Interviewer: The target is an archaeal PRC-barrel domain-containing protein: MVLELNVTERKDVITKDGKKIGTLIGANVDTKTWTVLTLVVEVFKEVIEDLKIKKSVLKAPKITLKTDIVSVVGDVVQLSVDIKELKDYI

The starting nanobody, numbered sequentially, is: QVQLVESGGGLVQAGGSLRLSCAASRSVLSKLVVGWYRQAPGKQRELVADIGTDGSTRYADSVKGRFTIARDNAKNTAYLQMNSLKPEDTAVYYCNAGLDTRLFLSLWGQGTQVTVSS

Folding the sequences together gives this model.
Amino acid sequence: MVLELNVTERKDVITKDGKKIGTLIGANVDTKTWTVLTLVVEVFKEVIEDLKIKKSVLKAPKITLKTDIVSVVGDVVQLSVDIKELKDYI
Amino acid sequence: QVQLVESGGGLVQAGGSLRLSCAASRSVLSKLVVGWYRQAPGKQRELVADIGTDGSTRYADSVKGRFTIARDNAKNTAYLQMNSLKPEDTAVYYCNAGLDTRLFLSLWGQGTQVTVSS
């Protein structure tokens, strides 16, 4: 089973090529292993348009990202991929 | 999605007691740190008490000795016993349940009003 949890402190999410795509708002956690499966990111509207994400599948301006592409979690969430590659990890 | 539902709030005279409950809609609380927070009008939300997965507890100085946090993992519920209530304890009380990780992931309840009359 998957549990969606929220962050207590929002963090900016930055691609490898330095583009701020939005803020981290939560994560999906597997309740069998208690491991983080994906991050939930609230994204800027222009990022949704640039990535050509179908608005019909979005109830809010948020995406889920696979944790494979998270490089560093500190004051920001640093991704290990450029913005053009981001769609492959949603 | 798991929901946290607070109950047990209400109006009470100073010196009285209330017991707040926080029930999760699924059996997940045993793996989470459960905390109670409160927010009075015009003030920031503040931690009142929390209880870790190992049973360790913390209390705000303003409630130490008067409030007791507990959990009942079999009932998937956490409790805040509030004794010797004072008017300054008047606030909306929120349950929070979270993972103790770098991301500080958690889940909030809707809140329950506690009003202490003099």

Designer: All structures and binding outcomes here are computed, not measured.

Interviewer: Lys31 in the binder's CDR1 rests against target Trp34. How would Lys31Asn change the interaction?

Designer: It is predicted to strengthen it, and enters the parent sequence. Asn31 still touches Trp34, so contacts alone don't explain the gain.

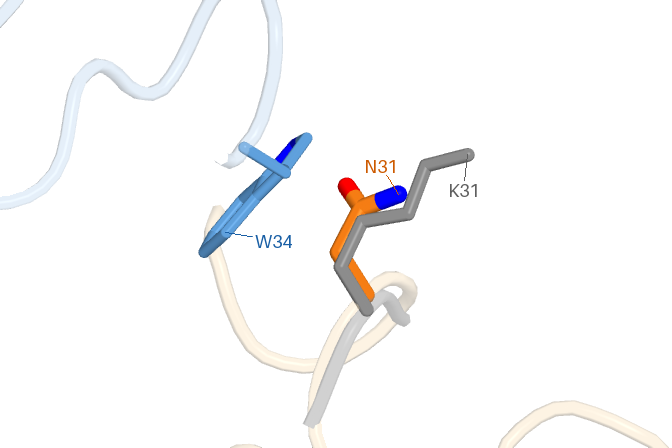
Lys31Asn beside target Trp34, with the old side chain gray, the new one orange and target residues blue. Throughout, dashed lines are the polar contacts of just the one model drawn; the text goes by what most predictions agree on, which may be fewer bonds.

Interviewer: Leu103 in CDR3 touches target Val73. Gain, loss or no change from Leu103Ile?

Designer: Essentially no predicted change, so the parent stays. Ile103 adds target Val7 and Leu24, but binder Phe104 loses a hydrogen bond to target Thr8, and binder Leu105 leaves target Gly26. These effects may cancel.

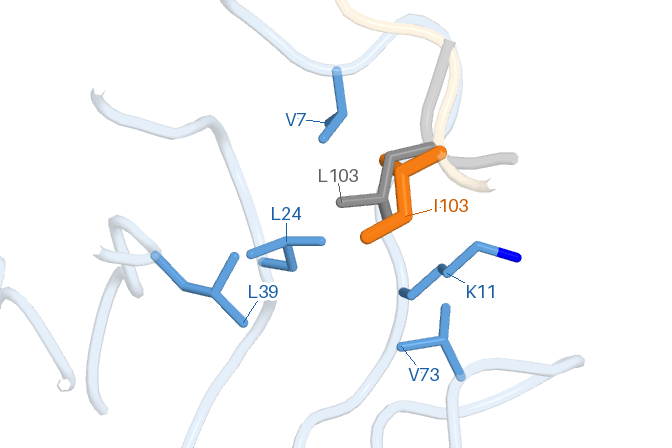
Leu103Ile with target Val7, Leu24 and Val73.

Interviewer: Back to the binder's Asn31, against target Trp34. Does Asn31Thr improve binding?

Designer: No, predicted binding is far worse, with no reliable placement on the target. Threonine branches next to the backbone, unlike lysine or asparagine, which may disturb the loop.

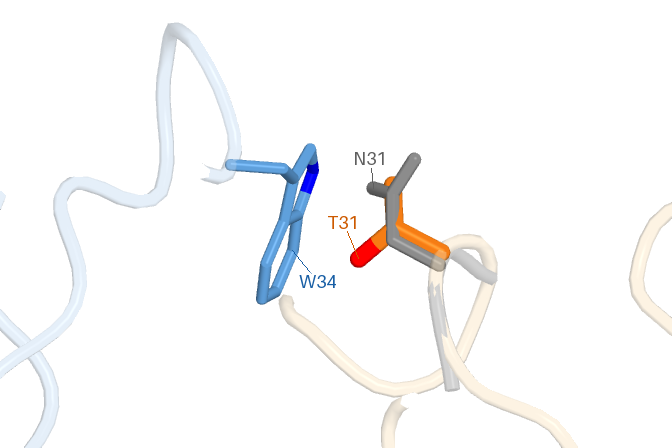
Asn31Thr with target Trp34.

Interviewer: CDR1's Leu32 also meets target Trp34. What would Leu32Arg do?

Designer: It would greatly weaken modelled binding, leaving the pose uncertain. A charge is probably unwelcome on this hydrophobic patch.

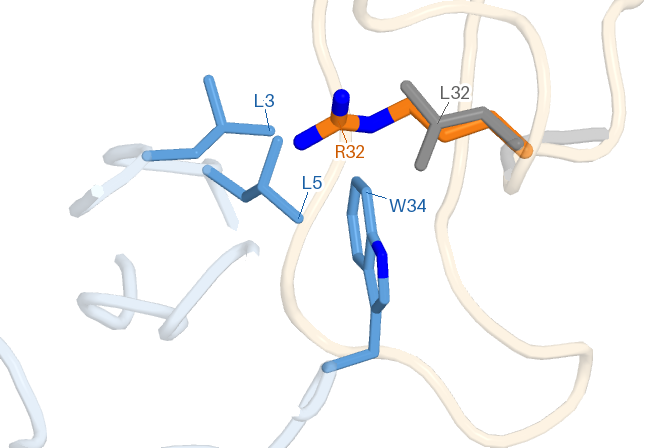
Leu32Arg, laid onto the earlier pose, with target Leu3, Leu5 and Trp34.

Interviewer: Binder Leu32 touches target Trp34, and CDR3's Leu99 touches target Leu5, Val29 and Trp34. Gain or loss from Leu32Ile with Leu99Val?

Designer: A large predicted loss, without a dependable pose. Both bring branching near the backbone, and valine has less reach, but either could be responsible.

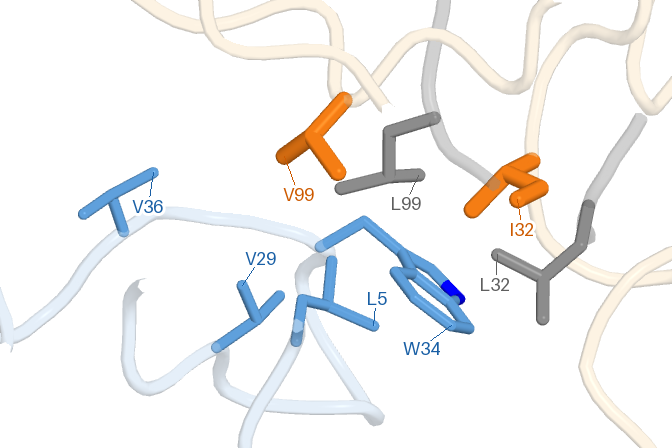
Leu32Ile and Leu99Val with target Leu5, Val29 and Trp34.

Interviewer: CDR3's Leu105 sits among target Leu5, Val7, Gly26 and Ala27. Does Leu105Ile bind better?

Designer: No, it is predicted to bind far worse, and its placement is unclear. Only the side chain's shape changes, suggesting a close fit around leucine.

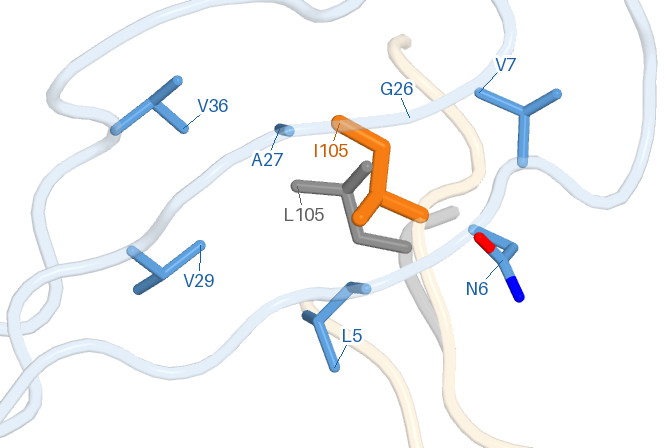
Leu105Ile with target Leu5, Val7, Gly26 and Ala27.

Interviewer: How would Leu32Phe, replacing the binder's leucine against target Trp34, affect the interaction?

Designer: It is expected to weaken it, and no trustworthy pose emerges. Aromatic rings can stack, but this one may be too bulky or rigid here.

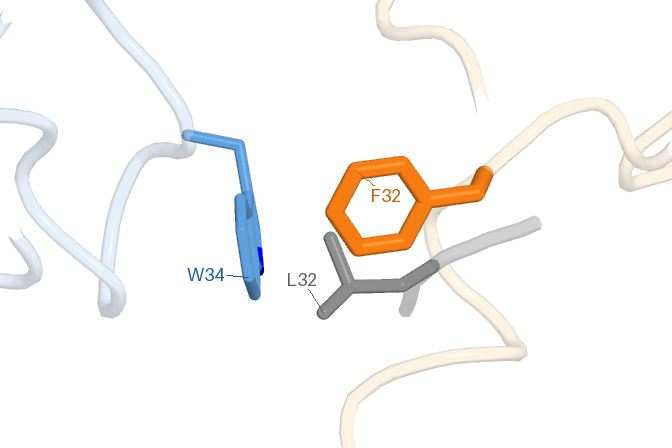
Leu32Phe with target Trp34.

Interviewer: Binder Leu103 meets target Val73, while Leu105 meets target Leu5, Val7, Gly26 and Ala27. Gain or loss from Leu103Ile plus Leu105Met?

Designer: A large computed loss, with the pose unresolved. Leu103Ile alone is neutral in this parent, so suspicion falls on the methionine or the combination.

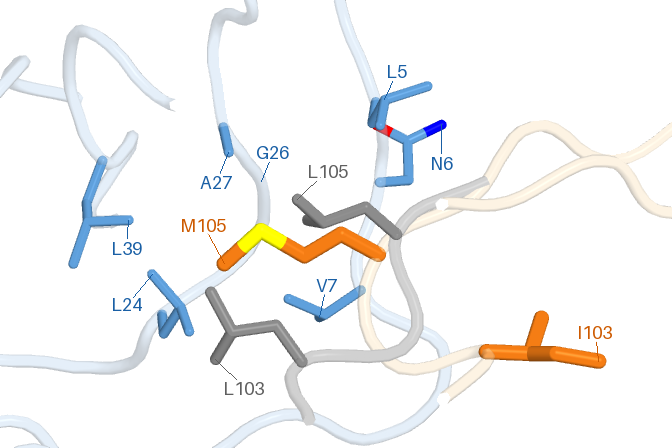
Leu103Ile and Leu105Met with target Leu5, Val7, Leu24 and Ala27.

Interviewer: Binder Leu32 touches target Trp34, and CDR3's Ser106 hydrogen-bonds with target Asn6, backbone to backbone. Do Leu32Met and Ser106Glu help?

Designer: Yes, predicted binding rises greatly, and both join the parent sequence. Met32 reaches target Leu3 and Leu5 as well as Trp34. Glu106 keeps the backbone bond and adds target Thr8, though binder Leu105 leaves target Gly26. Flexible methionine may fill the patch better, but the credit can't be divided.

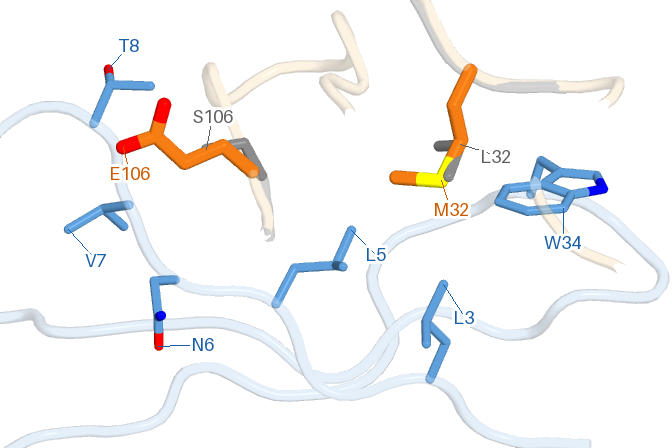
Leu32Met and Ser106Glu with target Leu3, Leu5, Asn6, Thr8 and Trp34.

Interviewer: CDR3's Asp100 and Arg102 have no consistent target contact. How would Asp100Leu with Arg102Gly change things?

Designer: They would sharply weaken predicted binding. Neither new residue settles against the target, and binder Leu103 loses target Val73. Perhaps the pair upsets the loop's shape, since glycine adds flexibility and leucine may be left exposed.

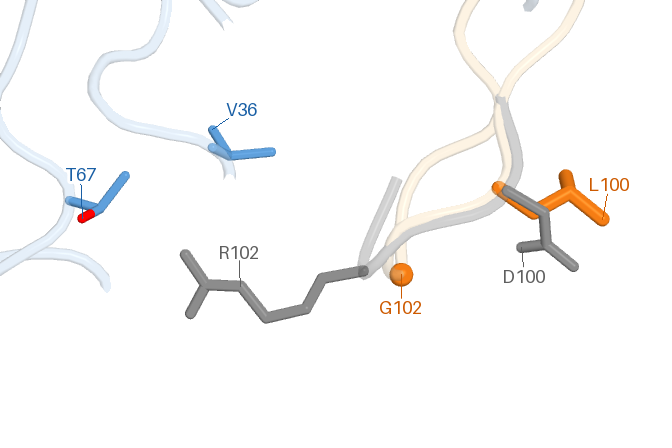
Asp100Leu and Arg102Gly with target Val36 and Thr67.

Interviewer: In this parent, binder Leu103 touches target Leu24 and Val73. Gain or loss from Leu103Arg?

Designer: A predicted loss. Arg103 makes a hydrogen bond through its backbone to target Thr8 but abandons both hydrophobic partners, apparently a poor trade.

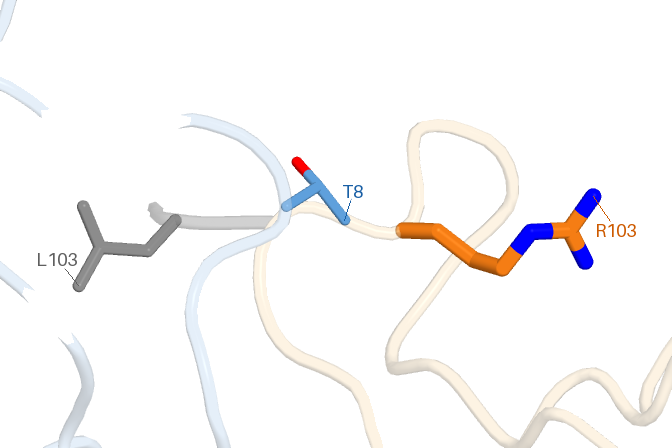
Leu103Arg with target Thr8, the old binder laid onto the new pose.

Interviewer: At that same leucine, against target Leu24 and Val73, does Leu103Ile improve the current parent?

Designer: Yes, modelled binding goes up, and it is carried forward. Its partners are unchanged, so the contacts give no explanation. A substitution that is neutral in round two can evidently help in another background.

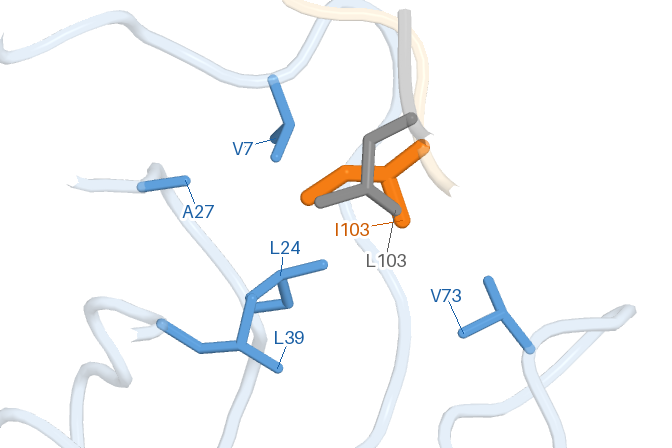
Leu103Ile with target Val7, Leu24 and Val73.

Interviewer: CDR1's Val28 contacts target Leu3 and Trp34, and CDR3's Leu107 grazes target Leu5. What would Val28Ile with Leu107Tyr do?

Designer: They would greatly weaken computed binding. Ile28 loses Leu3, and Tyr107 only brushes target Glu4 and Leu5. Binder Glu106 gains a hydrogen bond to target Thr8, but binder Phe104 stops nestling against that threonine, and binder Gln1 loses its hydrogen bond to Glu4. Extra bulk at either position may unseat the binder.

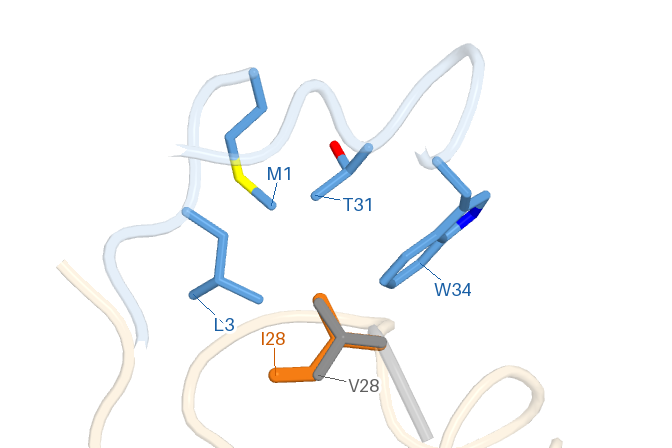
Val28Ile with target Met1, Leu3, Thr31 and Trp34.

Interviewer: Binder Leu105 now lies against target Leu5, Val7 and Ala27. Gain or loss from Leu105Met alone?

Designer: A large predicted loss. Met105 swaps target Val7 for Val29. Binder Ile103 picks up Val7, while binder Thr101 loses target Val36. An unbranched chain seems to fit this pocket less well than leucine.

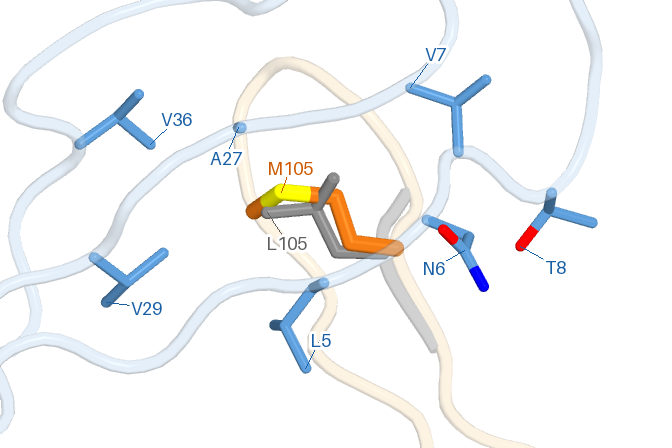
Leu105Met with target Leu5, Val7, Ala27 and Val29.

Interviewer: Binder Ile103 touches target Leu24 and Val73, and Leu105 touches target Leu5, Val7 and Ala27. Do Ile103Val and Leu105Tyr bind better?

Designer: No, the prediction is far worse, with no credible pose. Tyrosine may overfill its pocket, or valine may fall short of its partners.

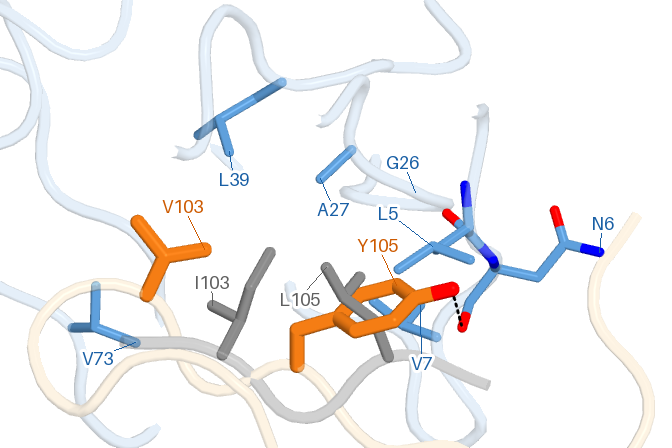
Ile103Val and Leu105Tyr with target Leu5, Val7, Ala27 and Val73.

Interviewer: Binder Arg102 skims target Thr67 and Val70 through Val73. Binder Phe104 leans on target Thr8, their backbones hydrogen-bonded. How would Arg102Phe with Phe104Met change the interaction?

Designer: They are predicted to strengthen it, and both enter the parent sequence. Phe102 settles against target Val36, Leu39, Thr67 and Val73, while Met104 preserves the Thr8 contacts. The ring plausibly suits this largely nonpolar surface, though neither substitution is tested alone.

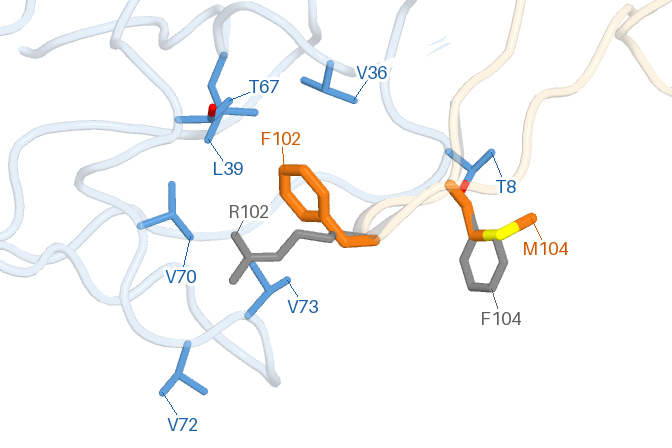
Arg102Phe and Phe104Met with target Thr8, Val36, Leu39, Thr67 and Val73.

Interviewer: Binder Glu106 pairs its backbone with target Asn6 and touches Thr8, while binder Leu107 grazes target Leu5. Gain or loss from Glu106Asp with Leu107Thr?

Designer: A large predicted loss, and the pose shifts. Asp106 touches Asn6 without the backbone bond and lies near the like-charged target Glu4, and Thr107 finds no lasting contact. Binder Thr101 and Phe102 now hydrogen-bond to target Thr8, but binder Gln1, Val28 and Met32 lose target Glu4, Leu3 and Leu5, respectively. Repulsion and disrupted pairing may both contribute.

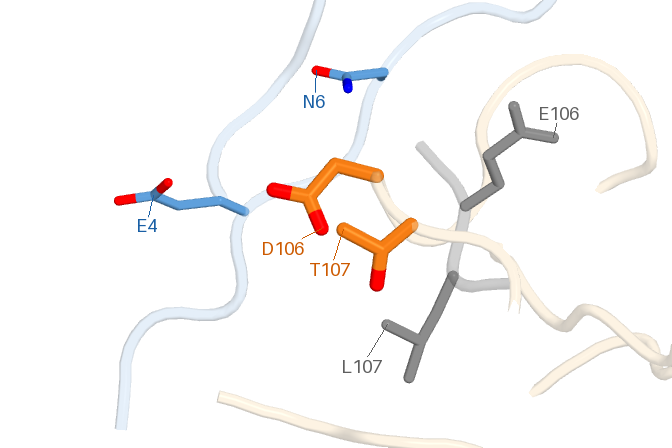
Glu106Asp and Leu107Thr with target Glu4 and Asn6, the old binder laid onto the new pose.

Interviewer: Which design comes out best?

Designer: The one from round sixteen, carrying Lys31Asn, Leu32Met, Arg102Phe, Leu103Ile, Phe104Met and Ser106Glu. It is predicted to bind far better than the start, with a confidently modelled interface: QVQLVESGGGLVQAGGSLRLSCAASRSVLSNMVVGWYRQAPGKQRELVADIGTDGSTRYADSVKGRFTIARDNAKNTAYLQMNSLKPEDTAVYYCNAGLDTFIMLELWGQGTQVTVSS

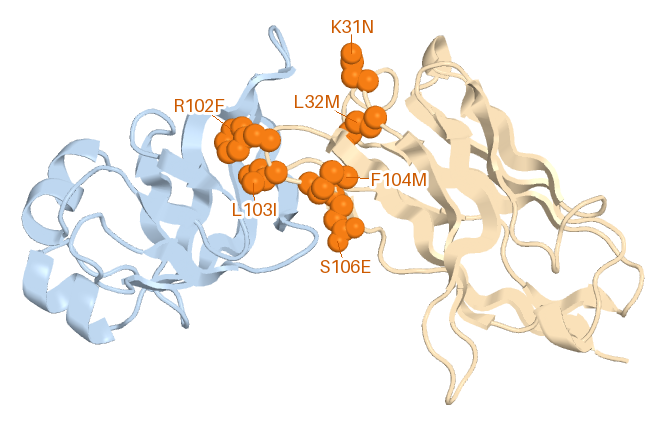
The final complex, target pale blue and binder pale orange, with side chains that differ from the start as orange spheres.

Interviewer: What does this target want from a binder?

Designer: The predictions favor hydrophobic coverage alongside backbone pairing. Around target Leu3, Leu5 and Trp34, they favor binder Val28, Met32 and Leu99, with Asn31 hydrogen-bonding to Trp34 in the final model. In CDR3, they favor leucine at 105 against target Leu5, Val7 and Ala27, isoleucine at 103 against target Leu24 and Val73, and an aromatic ring at 102 against target Val36 and Leu39. Binder Met104 and Glu106 pair their backbones with target Thr8 and Asn6. The choices at 32, 102, 104 and 106 are supported only in pairs.

The predictions disfavor threonine at binder position 31, phenylalanine at 32, arginine at 32 or 103, and every replacement tried at 105. They also suggest caution with acidic side chains near target Glu4, and with loop residues that make little contact but may hold the others in place.